Target, an Asp23/Gls24 family envelope stress response protein from Mogibacterium: MQVLNKSHYGAINITKQVMNKLVLDELLKYEDIVFPCSQTGKPLKKGFFSGINELLSSIEIHEAANGTYIVFYIIVKFGESINEISNAIFDSIERDFEMFSLVKPVEIKACIKGVQAEHLTRRDVEVIRTNE

Starting antibody Fv: VH: QVQLVQSGAEVKKPGASVKVSCKGSGYTFTSDFMHWVRQAPGQRLEWIGEIIVAIRHAKYNQKFKGRVTLTVDISASTAYMELSSLRSEDTAVYYCARLGGRGVDDIWGQGTLVTVSS VL: DVVMTQSPLSLPVTPGEPASISCRSSQSLLYNLLFPNLNWYLQKPGQSPQLLIYGAFFRFSGVPDRFSGSGSGTDFTLKISRVEAEDVGVYYCMQGHYRSPTFGQGTKVEIK

Modelled complex:
């Protein structure tokens, strides 16, 4: 893990990149039932040359004075419980943060933009975990 | 004390099925994945599959596709692995395991010997 | 599937001397991650495997500092700086990078 810049903004940006990659890594473990998407619900794909960069746009990391806020945008496979999936992902993210000695997020929000069956059906559902 | 306690040894004939249980205690059963791994005599460890306990979603090693089923009984804090159409090469010790980071210990069950013989 | 190849497969040692075990993966384990998803396990005689090193480099809780991991890409090494009698058993590397985790053949470490 590399934190080369001593400036406030430099160190903050490197830490955000680590957190973004940790969150994306957890989403990808659910790849057959959870699909990263844009804020508008557009499915995202890993590019051959761009790698994971497009997928990272499904994740927002917000650093505030009281801690870190995480938002991710997903489509969920039909037949899966949105609440159970979201909480499973939240648990996974919190374990990764603990493993890398990162402060537990103050809030993690899953934005479910759609449900994928034979067709993609638009949704606008949020699941939120708050840790104060 | 986090523990995974597995069911006892089994002797089966070819073509039969076996169902191994794995009871977790000392932690929130739904907070982690459960993995299954086997080890045939003199062979390397081989990953069978995993189940996301909270949502009962399983993924399998392609080698075992169609023969293995992973399930959980959350109220009993117990995971199960069922292997069907048994062959002699399925003779192995079968382990359940939690594989995780700092907040979740790396914990393995004691192993269950399954012997497949005529 | 990613093939994990260990060497040596048998490693007789004298207590107090160093030991080194090599693990090679058929595919790189540094695919857009912070560190390789490469673990080292010890299976002592009659016991279940136990984690020694995760992420190629990090000692698991309670593992003595005589154990260290190194490597990148496809080539990884577990070192024991001074072997003790309790270190006997079979050592496995495992990749969990994507899809199906796979294990090396094992390296049997035993006292000469």
């Amino acid at each position: 893990m590399q934190v080369l810049n001593k400036s406030h903004y430099g160190a903050i940006n490197i830490t955000k990149q680590v957190m973004n990659k940790l969150v994306l890594d957890e989403l990808l473990k659910y790849e057959d039932i959870v699909f990263p998407c844009s804020q508008t619900g557009k499915p995202l794909k890993k590019g051959f040359f761009s790698g994971i960069n497009e997928l990272l746009s499904s994740i927002e990391i917000h650093e505030a004075a009281n801690g870190t806020y995480i938002v991710f945008y997903i489509i969920v496979k039909f037949g899966e419980s949105i609440n159970e999936i979201s909480n499973a992902i939240f648990d996974s993210i919190e374990r990764d943060f603990e493993m890398f000695s990162l402060v537990k997020p103050v809030e993690i929000k899953a934005c479910i933009k759609g449900v994928q069956a034979e067709h993609l059906t638009r949704r606008d559902v949020e699941v939120i975990r708050t840790n104060e | 004390q986090v523990q995974l306690v597995q069911s006892g040894a089994e002797v089966k004939k070819p073509g039969a099925s076996v169902k191994v249980s794995c009871k977790g205690s000392g932690y929130t059963f739904t907070s982690d994945f459960m993995h299954w791994v086997r080890q045939a005599p003199g062979q390397r460890l081989e990953w069978i599959g995993e189940i996301i306990v909270a949502i009962r979603h399983a993924k399998y090693n392609q080698k075992f596709k169609g023969r293995v089923t992973l399930t959980v009984d959350i109220s009993a804090s117990t995971a199960y692995m069922e292997l069907s159409s048994l062959r002699s090469e399925d003779t192995a010790v079968y382990y359940c395991a939690r594989l995780g980071g700092r907040g979740v210990d790396d914990i393995w069950g004691q192993g269950t010997l399954v012997t497949v013989s005529s | 599937d990613v093939v994990m190849t260990q060497s040596p497969l048998s490693l007789p040692v004298t207590p107090g001397e160093p030991a080194s075990i090599s693990c090679r993966s058929s595919q790189s384990l540094l695919y857009n991650l912070l560190f390789p998803n490469l673990n080292w396990y010890l299976q002592k005689p009659g016991q279940s495997p136990q984690l020694l090193i995760y992420g190629a480099f990090f000692r698991f809780s309670g593992v003595p500092d005589r154990f260290s991991g190194s490597g990148s890409g496809t080539d990884f090494t577990l070192k024991i700086s001074r072997v003790e009698a309790e270190d006997v058993g079979v050592y496995y590397c495992m990749q969990g990078h994507y899809r199906s985790p796979t294990f090396g053949q094992g390296t049997k470490v035993e006292i000469k």

The site is largely helical and mixes hydrophobic with charged residues. In the starting model, the heavy chain (HC) meets target Tyr30, Asp32, Ile33, Glu84, Ile85 and Arg95, while the light chain (LC) meets target Val18, Leu22, Asp25, Ile52, Met99 and Phe100. Antibody residues always carry HC or LC here, and all others belong to the target. Numbering runs sequentially along each chain. All structures and binding outcomes below come from computation rather than measurement.

## Variant 1: HC 32

Q: HC Asp32, in CDR-H1, forms a salt bridge with Arg95. What is the effect of substituting HC Asp32 to Tyr?

A: The substitution is predicted to boost binding, and this variant becomes the current lead. The tyrosine rests against Arg95, the pose shifts, and HC Arg102 gains a backbone hydrogen bond to Asp96. An aromatic ring offers arginine a broad surface, which, together with the new pose, may outweigh the lost charge pair.

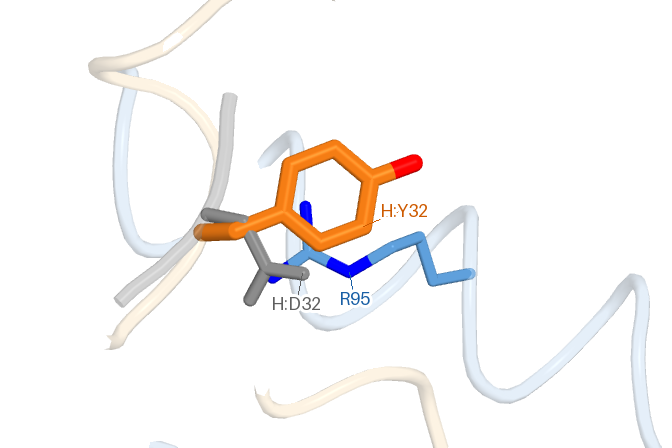
HC Asp32 to Tyr beside Arg95, with the old side chain in gray, the new one in orange and the target residue in blue. These views use one predicted model apiece and draw its polar contacts as dashes; only those that persist from model to model count as bonds in the text.

## Variant 2: LC 32

Q: In the current lead, LC Asn32 of CDR-L1 only grazes Lys21. How does LC Asn32 to Ser fare?

A: Predicted binding is about the same, so the current lead stays. The pose shifts, and the serine has no lasting contact with the target. The asparagine probably contributes little that could be lost.

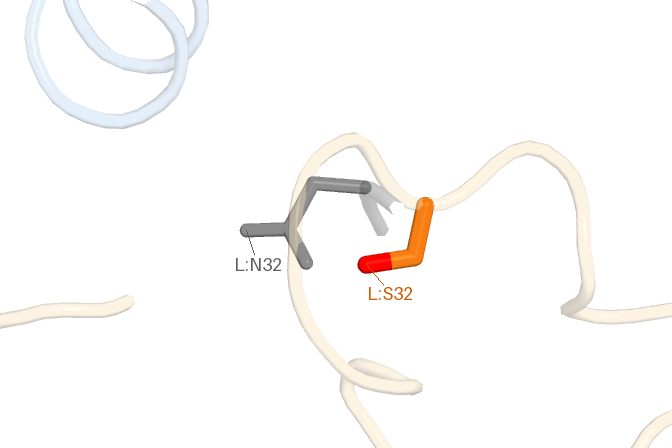
LC Asn32 to Ser, with the old binder laid onto the new pose and no target residue near enough to draw.

## Variant 3: HC 33 and 55

Q: HC Phe33 in CDR-H1 lies against Lys29 and Tyr30, and HC Ile55 in CDR-H2 against Ile33 and Ile85. What follows from HC Phe33 to Gly with HC Ile55 to Leu?

A: The predicted effect is strongly negative, and neither substitution is kept. The glycine makes no stable contact, while the leucine meets Tyr30, Glu84 and Ile85. The pose moves, and HC Ser31 loses its packing with Asp91. Removing the ring and loosening the loop is a plausible cause, though the leucine may share the blame.

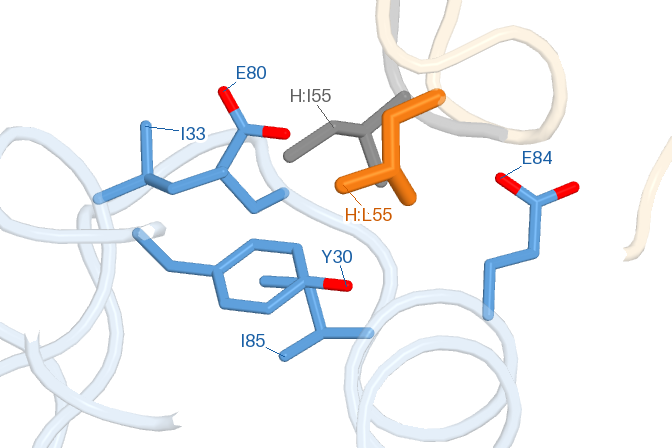
HC Ile55 to Leu among target Tyr30, Ile33, Glu80, Glu84 and Ile85.

## Variant 4: HC 31, 32 and 33

Q: HC Ser31 touches and hydrogen-bonds to Asp91, and has a backbone hydrogen bond to Arg95. HC Tyr32 rests on Arg95, and HC Phe33 on Lys29 and Tyr30. What happens with HC Ser31 to Asp, HC Tyr32 to Met and HC Phe33 to Asp?

A: Together they are expected to reduce affinity, so the current lead stands. In a shifted pose, HC Asp31 keeps the backbone bond but loses Asp91, and HC Met32 still lies against Arg95. HC Asp33 merely brushes Arg95. Repulsion between HC Asp31 and Asp91, along with the loss of two rings, could explain the decline.

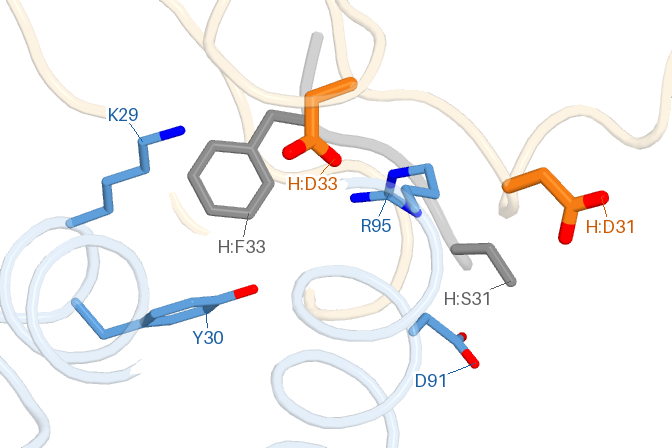
HC Ser31 to Asp and HC Phe33 to Asp, with target Lys29, Tyr30, Asp91 and Arg95.

## Variant 5: HC 54 and 55

Q: In CDR-H2, HC Ala54 just reaches Glu84 and Ala88, while HC Ile55 contacts Ile33 and Ile85. What do HC Ala54 to Glu and HC Ile55 to Arg do?

A: They are predicted to diminish binding sharply and are dropped. The complex cannot be modelled reliably, so the new contacts are unknown. Judging from the earlier pose, the glutamate would face the like charge of Glu84, and the arginine would bring bulk and charge into a hydrophobic spot.

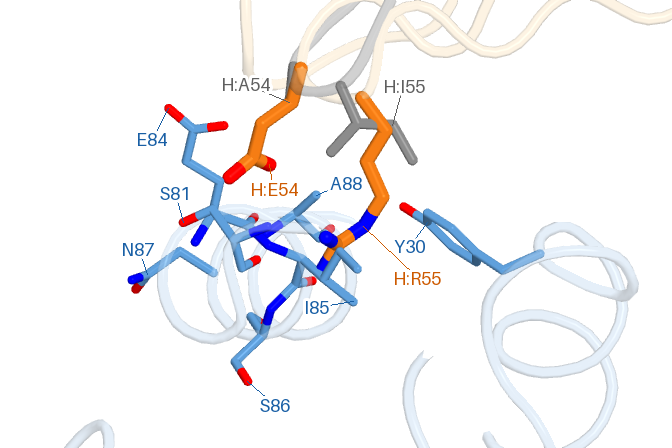
HC Ile55 to Arg and HC Ala54 to Glu, laid onto the earlier design's pose near target Tyr30, Glu84, Ile85 and Ala88.

## Variant 6: LC 32

Q: LC Asn32 still has only a glancing contact with Lys21. What comes of LC Asn32 to Thr?

A: The predicted effect is neutral, and the asparagine stays. The threonine settles against target Ile52, perhaps helped by its methyl group, but that contact appears too minor to matter.

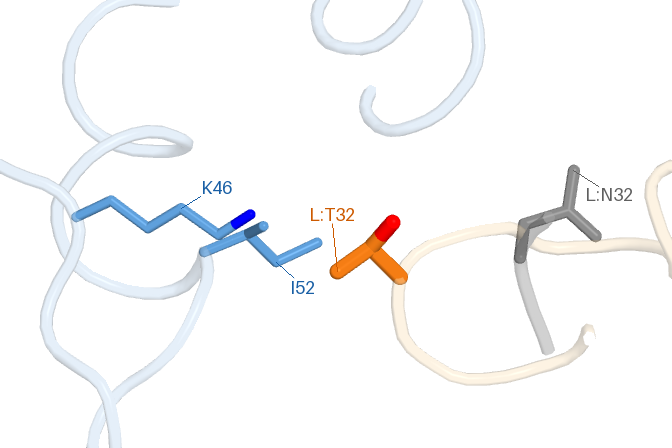
LC Asn32 to Thr near target Lys46 and Ile52, with the old binder laid onto the new pose.

## Variant 7: HC 54, 59 and 102

Q: HC Ala54 skims Glu84 and Ala88, and HC Lys59, also in CDR-H2, skims Lys29 and Glu31. In CDR-H3, HC Arg102 contacts Leu22, Asp96, Met99 and Phe100, with a backbone hydrogen bond to Asp96. How do HC Ala54 to Lys, HC Lys59 to Arg and HC Arg102 to Ile fare together?

A: This combination is expected to enhance affinity and becomes the current lead. HC Lys54 lies against Glu84 and Ala88, while HC Arg59 remains peripheral. HC Ile102 keeps the backbone bond and contacts Asp96 and Phe100, and LC Phe60 now meets Met99. Lysine may suit its acidic neighbour, and isoleucine its largely hydrophobic surroundings, but this variant cannot separate their contributions.

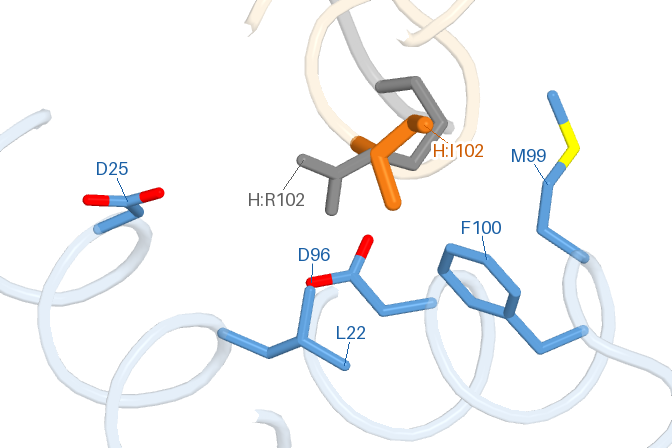
HC Arg102 to Ile with target Leu22, Asp25, Asp96, Met99 and Phe100.

## Variant 8: HC 55 and LC 34

Q: HC Ile55 now sits against Glu84 and Ile85, and LC Leu34 of CDR-L1 against Val18. What is the effect of HC Ile55 to Val with LC Leu34 to Met?

A: The predicted effect is positive, and both pass into the current lead. Each new residue keeps its predecessor's partners, and HC His57 gains contact with target Asp32. The smaller valine may let CDR-H2 settle closer, although the contacts change too little to give a firm explanation.

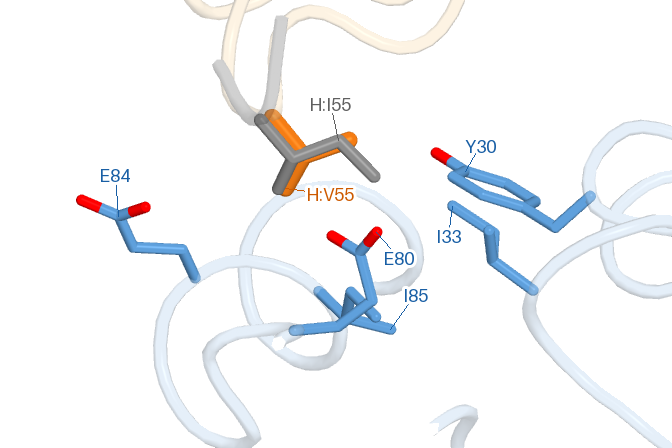
HC Ile55 to Val among target Tyr30, Ile33, Glu80, Glu84 and Ile85.

## Variant 9: HC 52 and 102

Q: HC Ile52 in CDR-H2 rests on Tyr30. HC Ile102 contacts Asp96, Met99 and Phe100 and has its backbone bond to Asp96. What follows from HC Ile52 to Pro with HC Ile102 to Val?

A: Little change in affinity is expected, and the current lead is retained. Both new residues preserve those contacts. HC Val55 trades Glu84 for Tyr30, HC Arg56 forms a salt bridge with Glu84, and HC Leu99 meets Lys29, all without net benefit. Both positions seem to tolerate a somewhat smaller nonpolar residue.

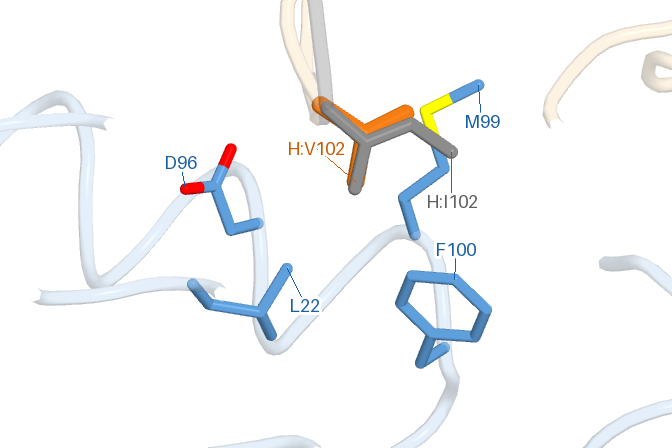
HC Ile102 to Val with target Leu22, Asp96, Met99 and Phe100.

## Variant 10: HC 101

Q: HC Gly101 in CDR-H3 lightly touches Arg95, Asp96 and Met99. What does HC Gly101 to Ser do?

A: It is predicted to diminish binding, so the glycine stays. The serine hydrogen-bonds to the backbone of Arg95 and presses against Arg95 and Met99. These added contacts do not explain the loss. The loop may need glycine's small size or its unusual range of backbone angles.

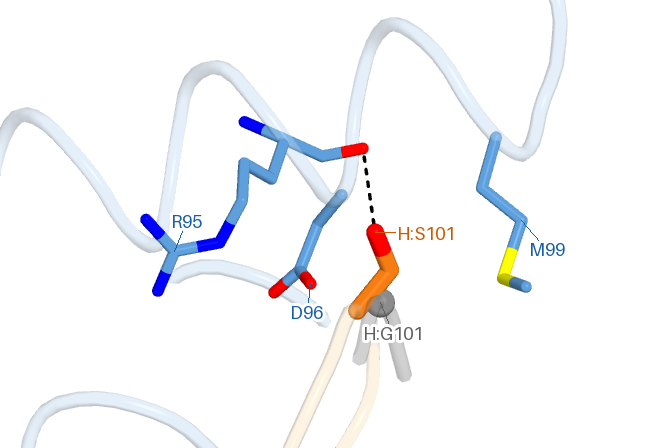
HC Gly101 to Ser beside target Arg95, Asp96 and Met99.

## Variant 11: HC 54 and LC 34

Q: HC Lys54 contacts Glu84 and Ala88, and LC Met34 contacts Val18. What happens when HC Lys54 to Ala and LC Met34 to Leu restore the starting residues?

A: Predicted binding holds roughly level, and the current lead is unchanged. The alanine scarcely reaches Glu84 and Ala88, while the leucine meets Val18 and Lys21. This suggests that the gains in variants 7 and 8 owe more to their other substitutions, unless the two reversals offset each other.

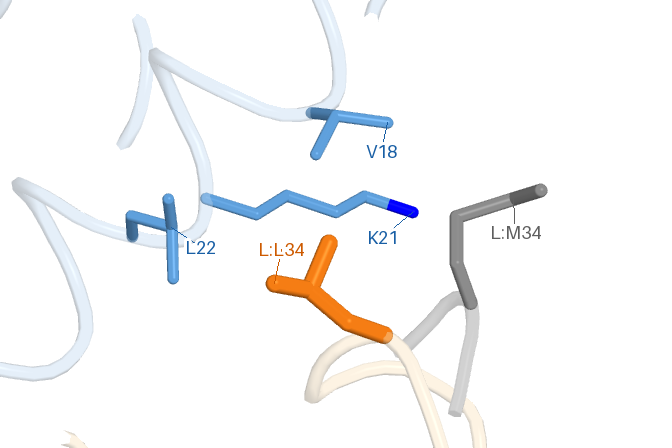
LC Met34 to Leu with target Val18, Lys21 and Leu22.

## Variant 12: HC 31 and 99

Q: HC Ser31 has hydrogen bonds to Asp91 and Arg95, while HC Leu99 in CDR-H3 grazes Lys29 and Arg95. How does HC Ser31 to Ala with HC Leu99 to Gln fare?

A: The predicted effect is about neutral, and neither is adopted. The alanine only brushes Asp91 and Arg95, and the glutamine Glu26 and Lys29. HC Glu50 gains a salt bridge with Lys29, though the positive HC Arg59 also nears that lysine. HC Ile102 exchanges Phe100 for Asp25. Gains and losses may cancel.

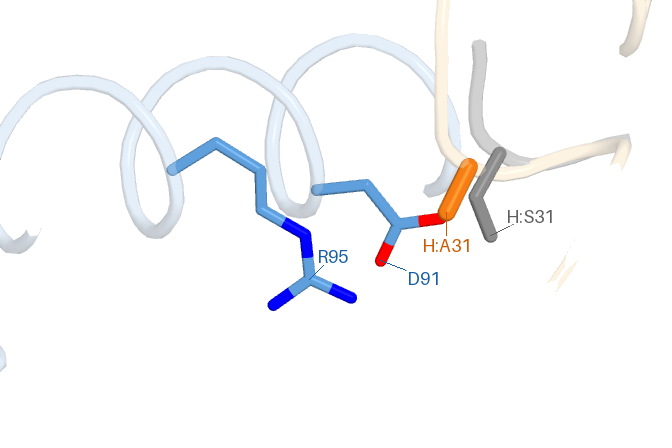
HC Ser31 to Ala beside target Asp91 and Arg95.

## Variant 13: HC 32, HC 101 and LC 54

Q: HC Tyr32 lies on Arg95, and HC Gly101 skims Arg95, Asp96 and Met99. The framework residue LC Tyr54 rests against Met99 and hydrogen-bonds to its backbone. What comes of HC Tyr32 to Lys, HC Gly101 to Asp and LC Tyr54 to Leu?

A: These are expected to reduce affinity greatly and are discarded. No dependable pose emerges. Any of the three could be responsible: lysine may repel Arg95, aspartate may crowd and repel Asp96, and a leucine side chain cannot hydrogen-bond.

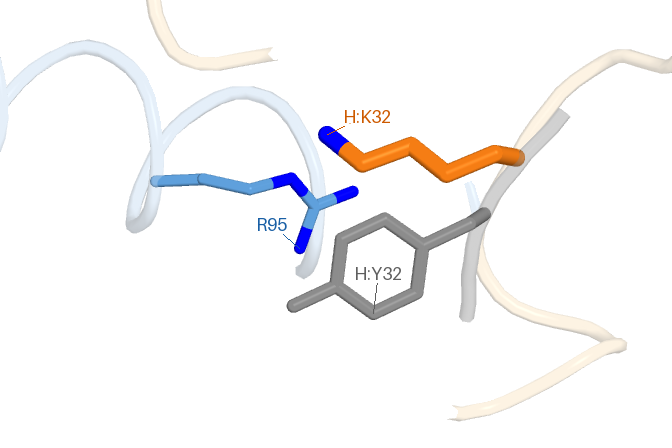
HC Tyr32 to Lys beside target Arg95.

## Variant 14: HC 59

Q: HC Arg59 now makes only faint contact with target Asp32. What is the effect of HC Arg59 to Lys?

A: Affinity is expected to stay much the same, so the arginine remains. The lysine grazes target Lys29, Glu31 and Asp32. Either basic residue appears acceptable at this edge of the site.

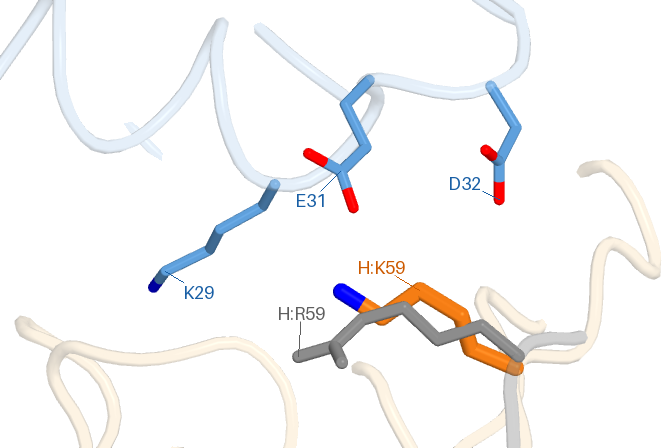
HC Arg59 to Lys near target Lys29, Glu31 and Asp32.

## Variant 15: HC 52, LC 54 and LC 58

Q: HC Ile52 contacts Tyr30, LC Tyr54 contacts Met99 and bonds to its backbone, and LC Phe58 in CDR-L2 just reaches Phe100. What do HC Ile52 to Phe, LC Tyr54 to Phe and LC Phe58 to Tyr do?

A: The predicted effect is strongly negative, and the current lead stands. The antibody's placement is too uncertain to assign contacts. A ring at HC 52 may crowd Tyr30, and LC Phe54 lacks the hydrogen-bonding hydroxyl, but no substitution can be singled out.

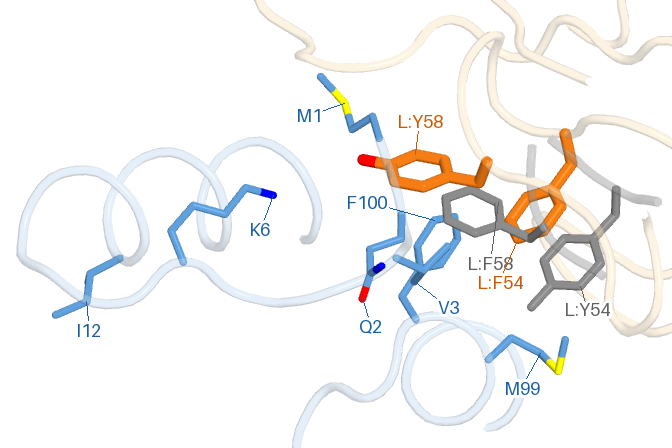
LC Phe58 to Tyr and LC Tyr54 to Phe, with target residues including Lys6, Met99 and Phe100.

## The final design and what the target favors

The best design overall is variant 8: VH: QVQLVQSGAEVKKPGASVKVSCKGSGYTFTSYFMHWVRQAPGQRLEWIGEIIVKVRHARYNQKFKGRVTLTVDISASTAYMELSSLRSEDTAVYYCARLGGIGVDDIWGQGTLVTVSS VL: DVVMTQSPLSLPVTPGEPASISCRSSQSLLYNLMFPNLNWYLQKPGQSPQLLIYGAFFRFSGVPDRFSGSGSGTDFTLKISRVEAEDVGVYYCMQGHYRSPTFGQGTKVEIK

It is predicted to bind far better than the start. It carries HC Asp32 to Tyr, HC Ala54 to Lys, HC Ile55 to Val, HC Lys59 to Arg, HC Arg102 to Ile and LC Leu34 to Met.

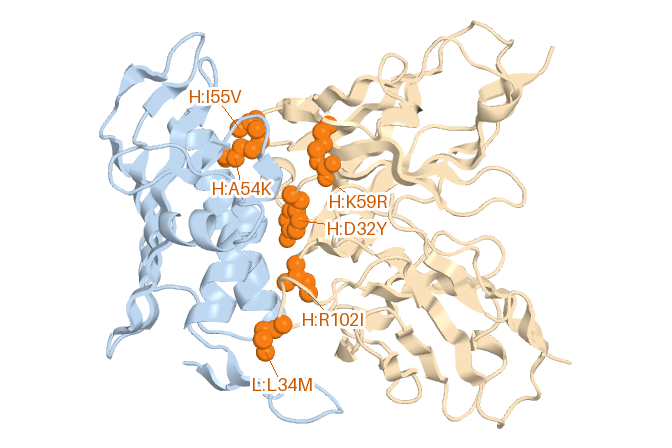
The whole final complex, with the target in pale blue, the binder in pale orange and side chains that differ from the start as orange spheres.

In CDR-H1, the predictions favor aromatic residues, with HC Tyr32 against Arg95 and, less certainly, HC Phe33 against Lys29 and Tyr30. In CDR-H2, they favor compact nonpolar residues at HC 52, facing Tyr30, and HC 55, facing Ile85. In CDR-H3, they favor glycine at HC 101 and probably a branched hydrophobic residue at HC 102, bonded through the backbone to Asp96 beside Met99 and Phe100.

LC Tyr54, LC Phe60 and LC Phe35 surround that same hydrophobic patch. HC His57 contacts target Asp32 and Ile33, and LC Arg99 forms a salt bridge with Glu31, though neither position is varied. LC 32, LC 34 and HC 59 appear to tolerate conservative substitutions.

The predictions disfavor even serine at HC 101. On the weaker evidence of combined substitutions, they also disfavor added acidic residues near Glu84, Asp91 or Asp96, positive charge at HC 32 or HC 55, a bulky ring at HC 52, and the loss of HC Phe33 or LC Tyr54.